# Reshaping a minibinder's interface with a hydrogenase chaperone

The target is a HypC/HybG/HupF family hydrogenase formation chaperone.

Target sequence: MCLAIPGKIIETFDENGLKMGKIDYSGSVSKACLAYVPEADVGQYVIVHAGFAISVLDEEEAQKSLEAWDEITDKLREEGYEVENEPLSDKKKREQDQK

Starting binder: SMYYDVERLKRQIPNVRTAQMRRILIEAADEFMRRAGEGASESQILDLIVNYIKRIYRAAEENAPTEDPEALRFDIFLAFEFLVDLYVIFLDHQ

Computed backbone of the complex, before any changes:
């Protein structure tokens, strides 16, 4: 189960008519398309999947969402579900296979 | 209100392309409102959310043979975000 943490929008810009964002994940920066969340702006948090932001949060909402994600993922792990954020191709440093 | 927050959230359901997942999300929102209105605890709502996440995974497995894998992964992610948002709505109204 691949989950993405919220990232903070530090810059927005237009690229070929699409709203784009520069997203900071605690020091790691990448770009994402904001087309699905056109209301998103600098200082807000977004959840990104496959290069697209799919929800927008302010800082207080982001903290609540992160806490909610933590509780949910903890419960899923207790029930034996695999919850990962890493690509399977790097499994050589771990013992298990990805799905 | 909680009702209006959930109704606003339900407007995102049509973005999920997998019909079975859309039905699960509608059911989840309806049961969430019923259980929250009956005074369900945070722990009970968390269990409800987790159980609907498991149903989304099962629906994904059932649709995997006939759906584009990338589209299916996107639907799963949208469904999970919806379910997390239900839990957040509950917490905001405590």

All structures and binding outcomes here were predicted by computation, not measured.

## 1. Binder position 54

The first variant carried isoleucine in place of Lys54, which formed a salt bridge with target Glu79 and lay against target Tyr81. This sequence was predicted to bind more tightly and became the current lead. Isoleucine gave up the bridge, kept Tyr81 and reached target Leu76, suggesting that nonpolar packing outweighed charge pairing here.

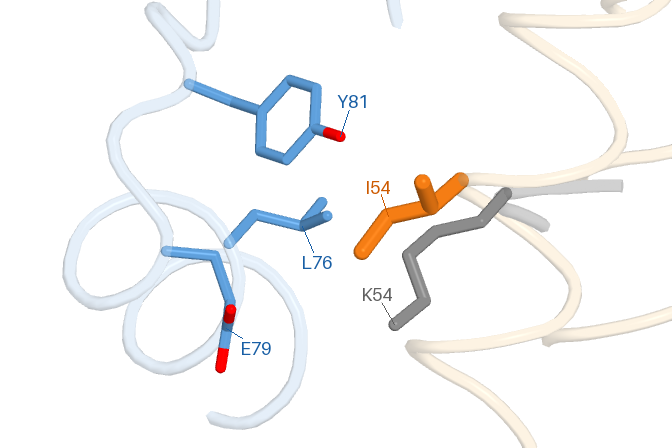
Isoleucine (orange) in place of Lys54 (gray), with target Leu76, Glu79 and Tyr81 (blue). Each close-up shows one of several predicted models, with close polar atoms joined by dashes; the text follows the consensus of the predictions, so the two can differ.

## 2. Binder position 91

Next came lysine in place of Leu91, which had no lasting contact with the target. This variant was predicted to bind more tightly than the current lead and was carried forward. Lysine formed salt bridges with target Glu67 and Glu71, probably exploiting an acidic stretch of helix that leucine could not complement.

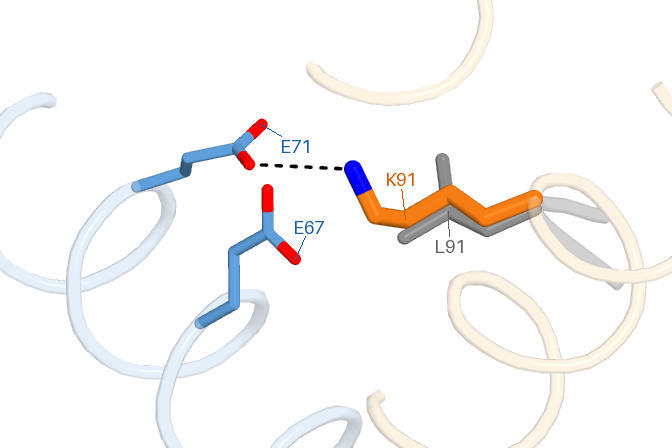
Lysine in place of Leu91, with target Glu67 and Glu71.

## 3. Binder position 54

Alanine in place of Ile54 shortened the side chain touching target Leu76 and Tyr81. Predicted binding worsened, so isoleucine stayed. Alanine only grazed Tyr81, suggesting that a nonpolar residue here also needed enough bulk to span the patch.

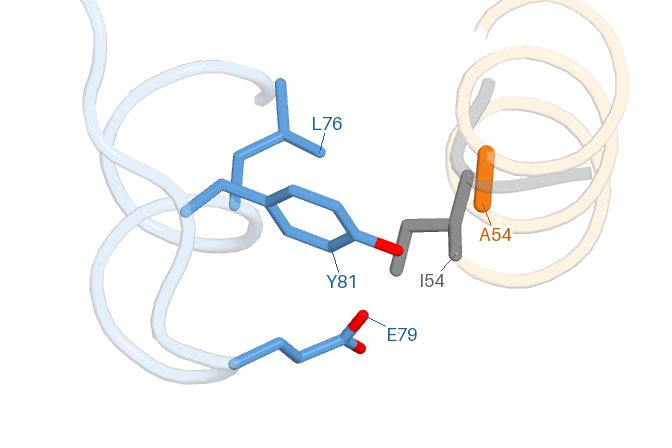
Alanine in place of Ile54, with target Leu76, Glu79 and Tyr81.

## 4. Binder position 57

Phenylalanine in place of Tyr57 removed the hydroxyl from a ring contacting target Met1 and Tyr81. The mutation made modelled binding weaker and was dropped. The ring kept Met1 but lost Tyr81, while binder Ile53 lost Met1. The hydroxyl may have helped the side chain reach both partners.

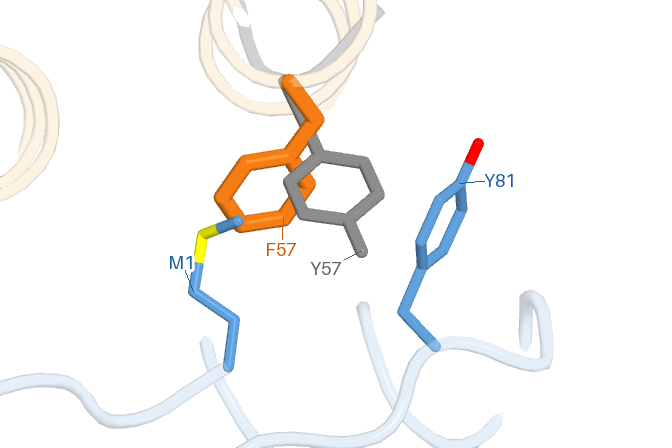
Phenylalanine in place of Tyr57, with target Met1 and Tyr81.

## 5. Binder position 46

Tyrosine was tried in place of Leu46, which rested against target Glu71, Ile72 and Lys75. This form was predicted to grip far less tightly, and leucine stayed. The complex could not be modelled reliably, leaving the new contacts unknown. The larger ring may have crowded the target helix.

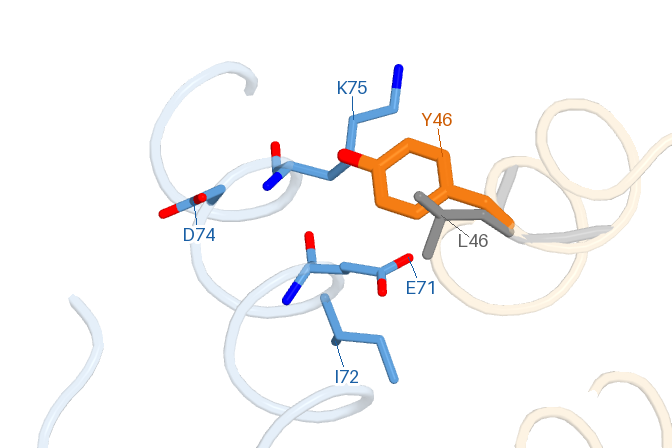
Tyrosine in place of Leu46, superimposed on the earlier design's pose, with target Glu71, Ile72, Asp74 and Lys75.

## 6. Binder position 77

Aspartate in place of Phe77 removed a ring touching target Cys2, Leu3, Ala4, His49 and Glu86. The sequence was predicted to bind about as tightly, and the current lead stood. Aspartate kept only Ala4 and His49, and salt bridges elsewhere disappeared. The contacts did not explain this tolerance.

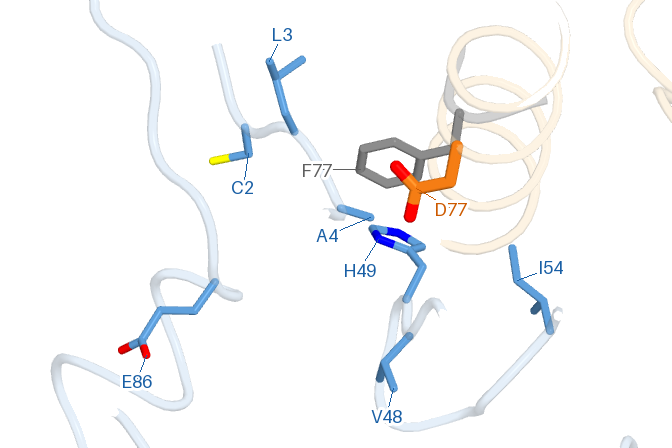
Aspartate in place of Phe77, with target residues including Cys2, Leu3, Ala4, His49 and Glu86.

## 7. Binder position 87

Isoleucine went in place of Tyr87, which touched target Ala68 and hydrogen-bonded to target Glu71. This variant was computed to bind less tightly than the current lead and was set aside. Isoleucine contacted target Ala68 and Ile72, but that packing apparently could not replace the hydrogen bond.

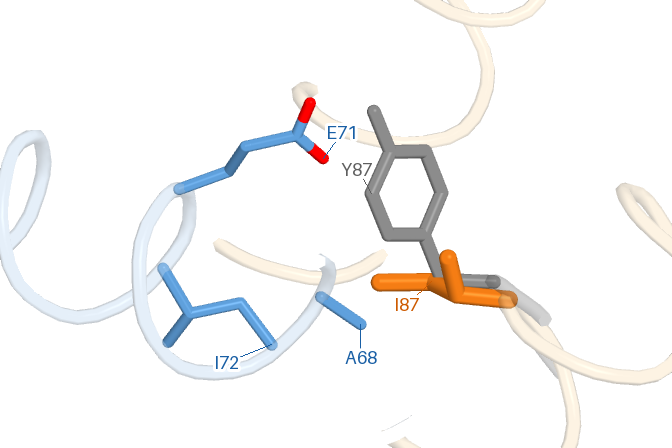
Isoleucine in place of Tyr87, with target Ala68, Glu71 and Ile72.

## 8. Binder position 74

Serine in place of Phe74 removed a ring lying against His49, on a target strand. Predicted binding worsened, and phenylalanine was retained. Serine scarcely reached the histidine, and binder Arg73 and Phe77 lost target Glu86. The broad aromatic face probably supplied packing that serine could not.

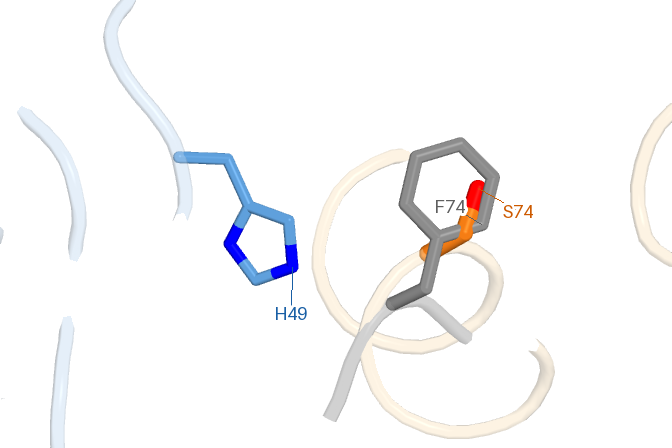
Serine in place of Phe74, with target His49.

## 9. Binder position 92

Lysine in place of Asp92 reversed the charge of a residue salt-bridged to target Lys64. The mutation made computed binding weaker and was not kept. The new lysine found no stable partner, consistent with an attraction having become a repulsion.

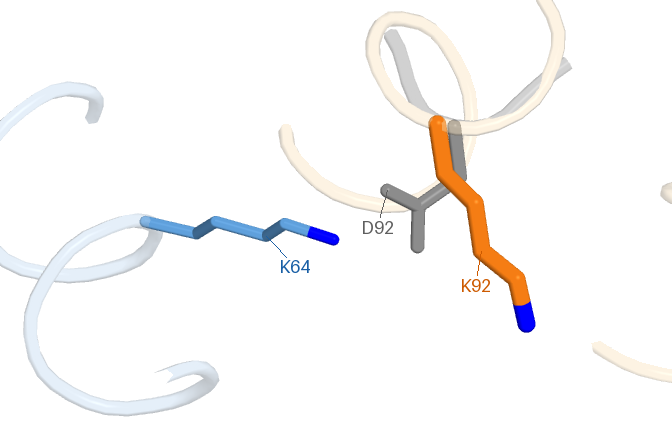
Lysine in place of Asp92, with target Lys64.

## 10. Binder position 92

Tryptophan in place of Asp92 exchanged the acidic partner of target Lys64 for a large aromatic group. This form was predicted to grip less tightly, so aspartate stayed. Tryptophan leaned on target Glu61 and Lys64 but could form no salt bridge. Both replacements therefore pointed to the value of a negative charge here.

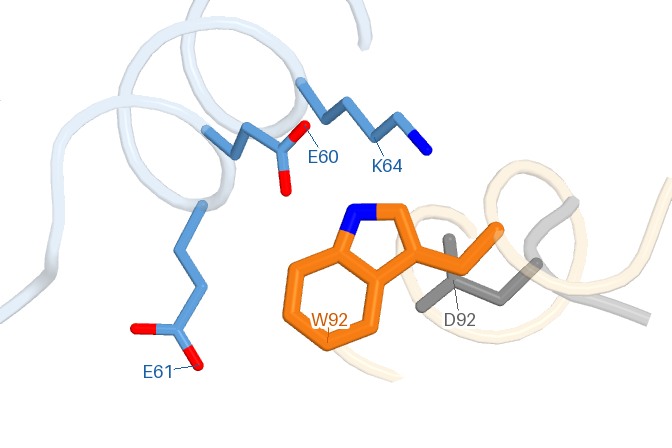
Tryptophan in place of Asp92, with target Glu60, Glu61 and Lys64.

## 11. Binder position 50

Tyrosine in place of Val50 enlarged a residue nestled among target Ile72, Lys75 and Leu76. The sequence was predicted to bind far more loosely and was discarded. No dependable bound arrangement emerged. Plausibly, a space that suited valine could not accommodate the ring.

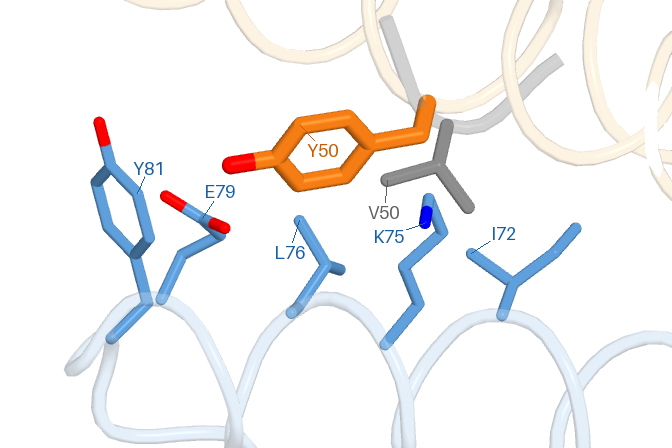
Tyrosine in place of Val50, with target residues including Ile72, Lys75 and Leu76.

## 12. Binder position 57

Methionine in place of Tyr57 put a flexible chain where the ring had spanned target Met1 and Tyr81. This variant was expected to bind less tightly than the current lead, and tyrosine stayed. Methionine kept only Tyr81, whereas phenylalanine had kept only Met1. Tyrosine's advantage probably lay in engaging both.

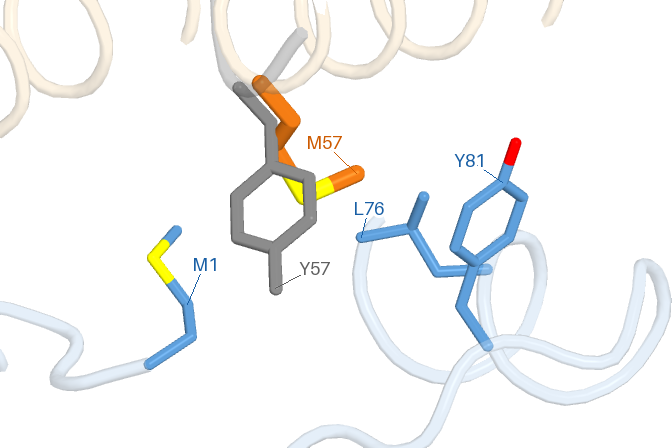
Methionine in place of Tyr57, with target Met1, Leu76 and Tyr81.

## 13. Binder position 84

Lysine in place of Val84 introduced a charge where valine touched target Trp69 and Ile72. Predicted binding improved greatly, making this the current lead. Lysine kept both contacts, added target Ala68 and hydrogen-bonded to target Ser65. Its long hydrocarbon stem likely preserved the nonpolar packing while its amino group reached a polar partner.

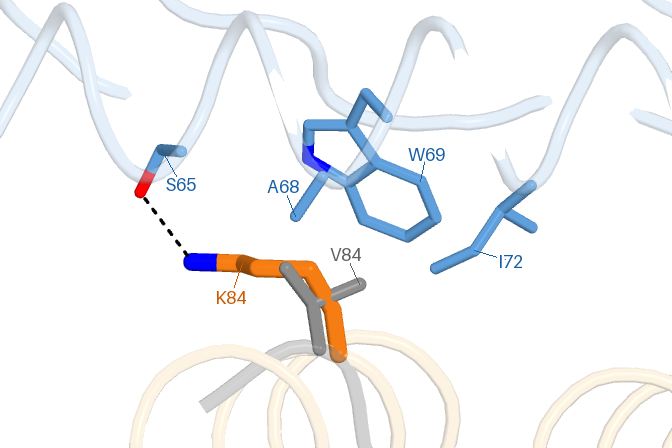
Lysine in place of Val84, with target Ser65, Ala68, Trp69 and Ile72.

## 14. Binder position 81

Phenylalanine went in place of Glu81, which lay against target Ile47. The mutation made modelled binding far weaker and was dropped. Phenylalanine still touched Ile47, and binder Lys91 lost its packing against target Glu67. These modest changes did not explain so large a decline.

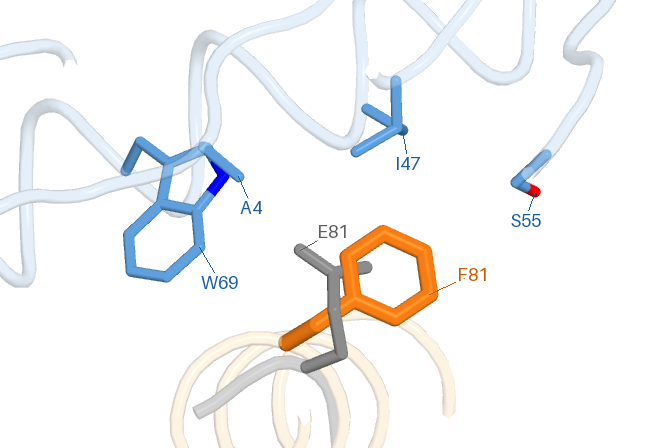
Phenylalanine in place of Glu81, with target Ala4, Ile47, Ser55 and Trp69.

## 15. Binder position 42

Asparagine in place of Glu42 removed a negative charge close to the similarly charged target Glu71. This form was predicted to grip about as tightly and was not adopted. Asparagine only brushed Glu71, and any repulsion it relieved was probably minor.

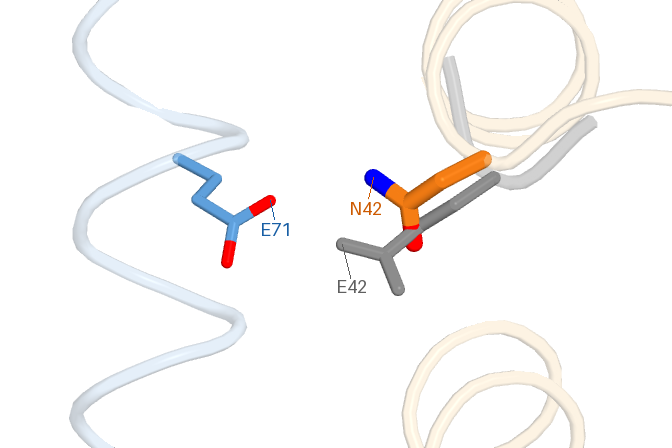
Asparagine in place of Glu42, with target Glu71.

## 16. Binder position 49

Tyrosine was tried in place of Ile49, which hardly reached target Ile72 in the current lead. The sequence was predicted to bind far more loosely, so isoleucine stayed. Tyrosine packed against Ile72, but binder Val50, Tyr57 and Glu81 lost target Ile72, Tyr81 and Ile47, respectively. The extra bulk may have disturbed the wider fit.

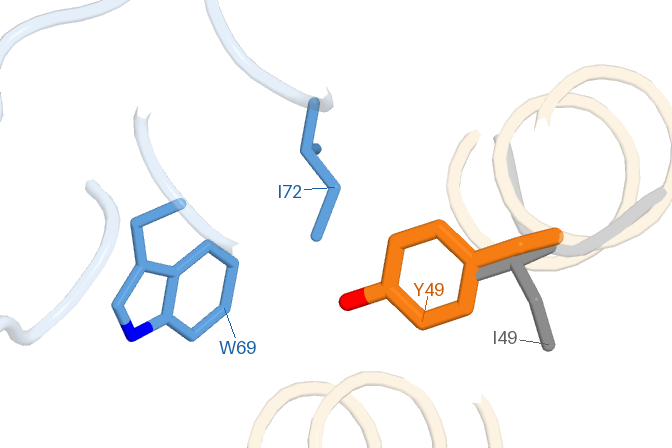
Tyrosine in place of Ile49, with target Trp69 and Ile72.

## 17. Binder position 50

Serine in place of Val50 put a small polar group where valine met target Ile72, Lys75 and Leu76. This variant was computed to bind about as tightly as the current lead, which was retained. Serine touched only Lys75. Taken with the tyrosine result, this suggested that avoiding bulk mattered more here than preserving every contact.

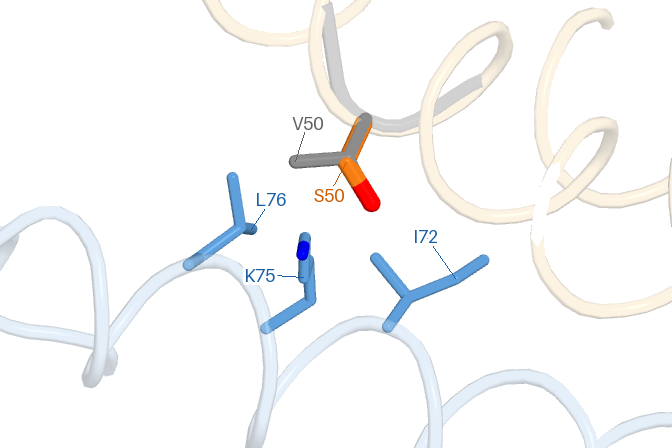
Serine in place of Val50, with target Ile72, Lys75 and Leu76.

## What the predictions favor

The best design, variant 13, combined isoleucine in place of Lys54, lysine in place of Leu91 and lysine in place of Val84. It was predicted to bind far more tightly than the starting binder, with a confidently modelled interface.

Final binder: SMYYDVERLKRQIPNVRTAQMRRILIEAADEFMRRAGEGASESQILDLIVNYIIRIYRAAEENAPTEDPEALRFDIFLAFEFLKDLYVIFKDHQ

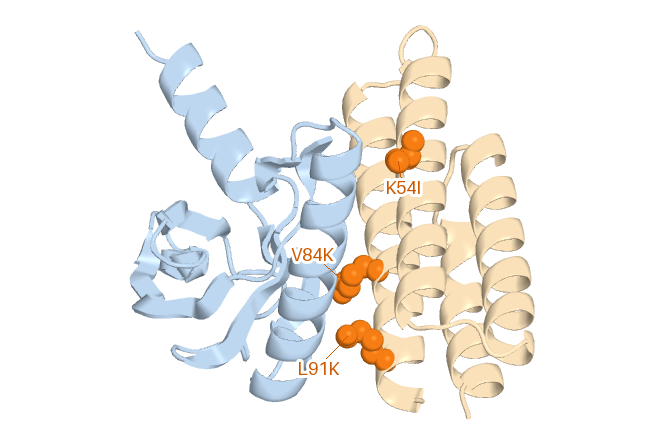
The final complex, with the target pale blue, the binder pale orange and the mutated side chains as orange spheres.

The predictions favor an interface carried by the binder's third and fourth helices. On the third, they favor leucine at 46, a sizeable nonpolar residue at 54 against target Leu76 and Tyr81, and tyrosine at 57 spanning target Met1 and Tyr81.

On the fourth, they favor an aromatic ring at 74 against target His49, glutamate at 81, and side chains that both pack and hydrogen-bond: lysine at 84 reaching target Ser65, and tyrosine at 87 reaching target Glu71. The preferred charges are complementary, positive at 91 beside target Glu67 and Glu71, and negative at 92 beside target Lys64.

Binder positions 42, 50 and 77 each tolerated a smaller polar residue without predicted gain. The changes most clearly disfavored are bulky aromatic rings at binder positions 46, 49, 50 and 81.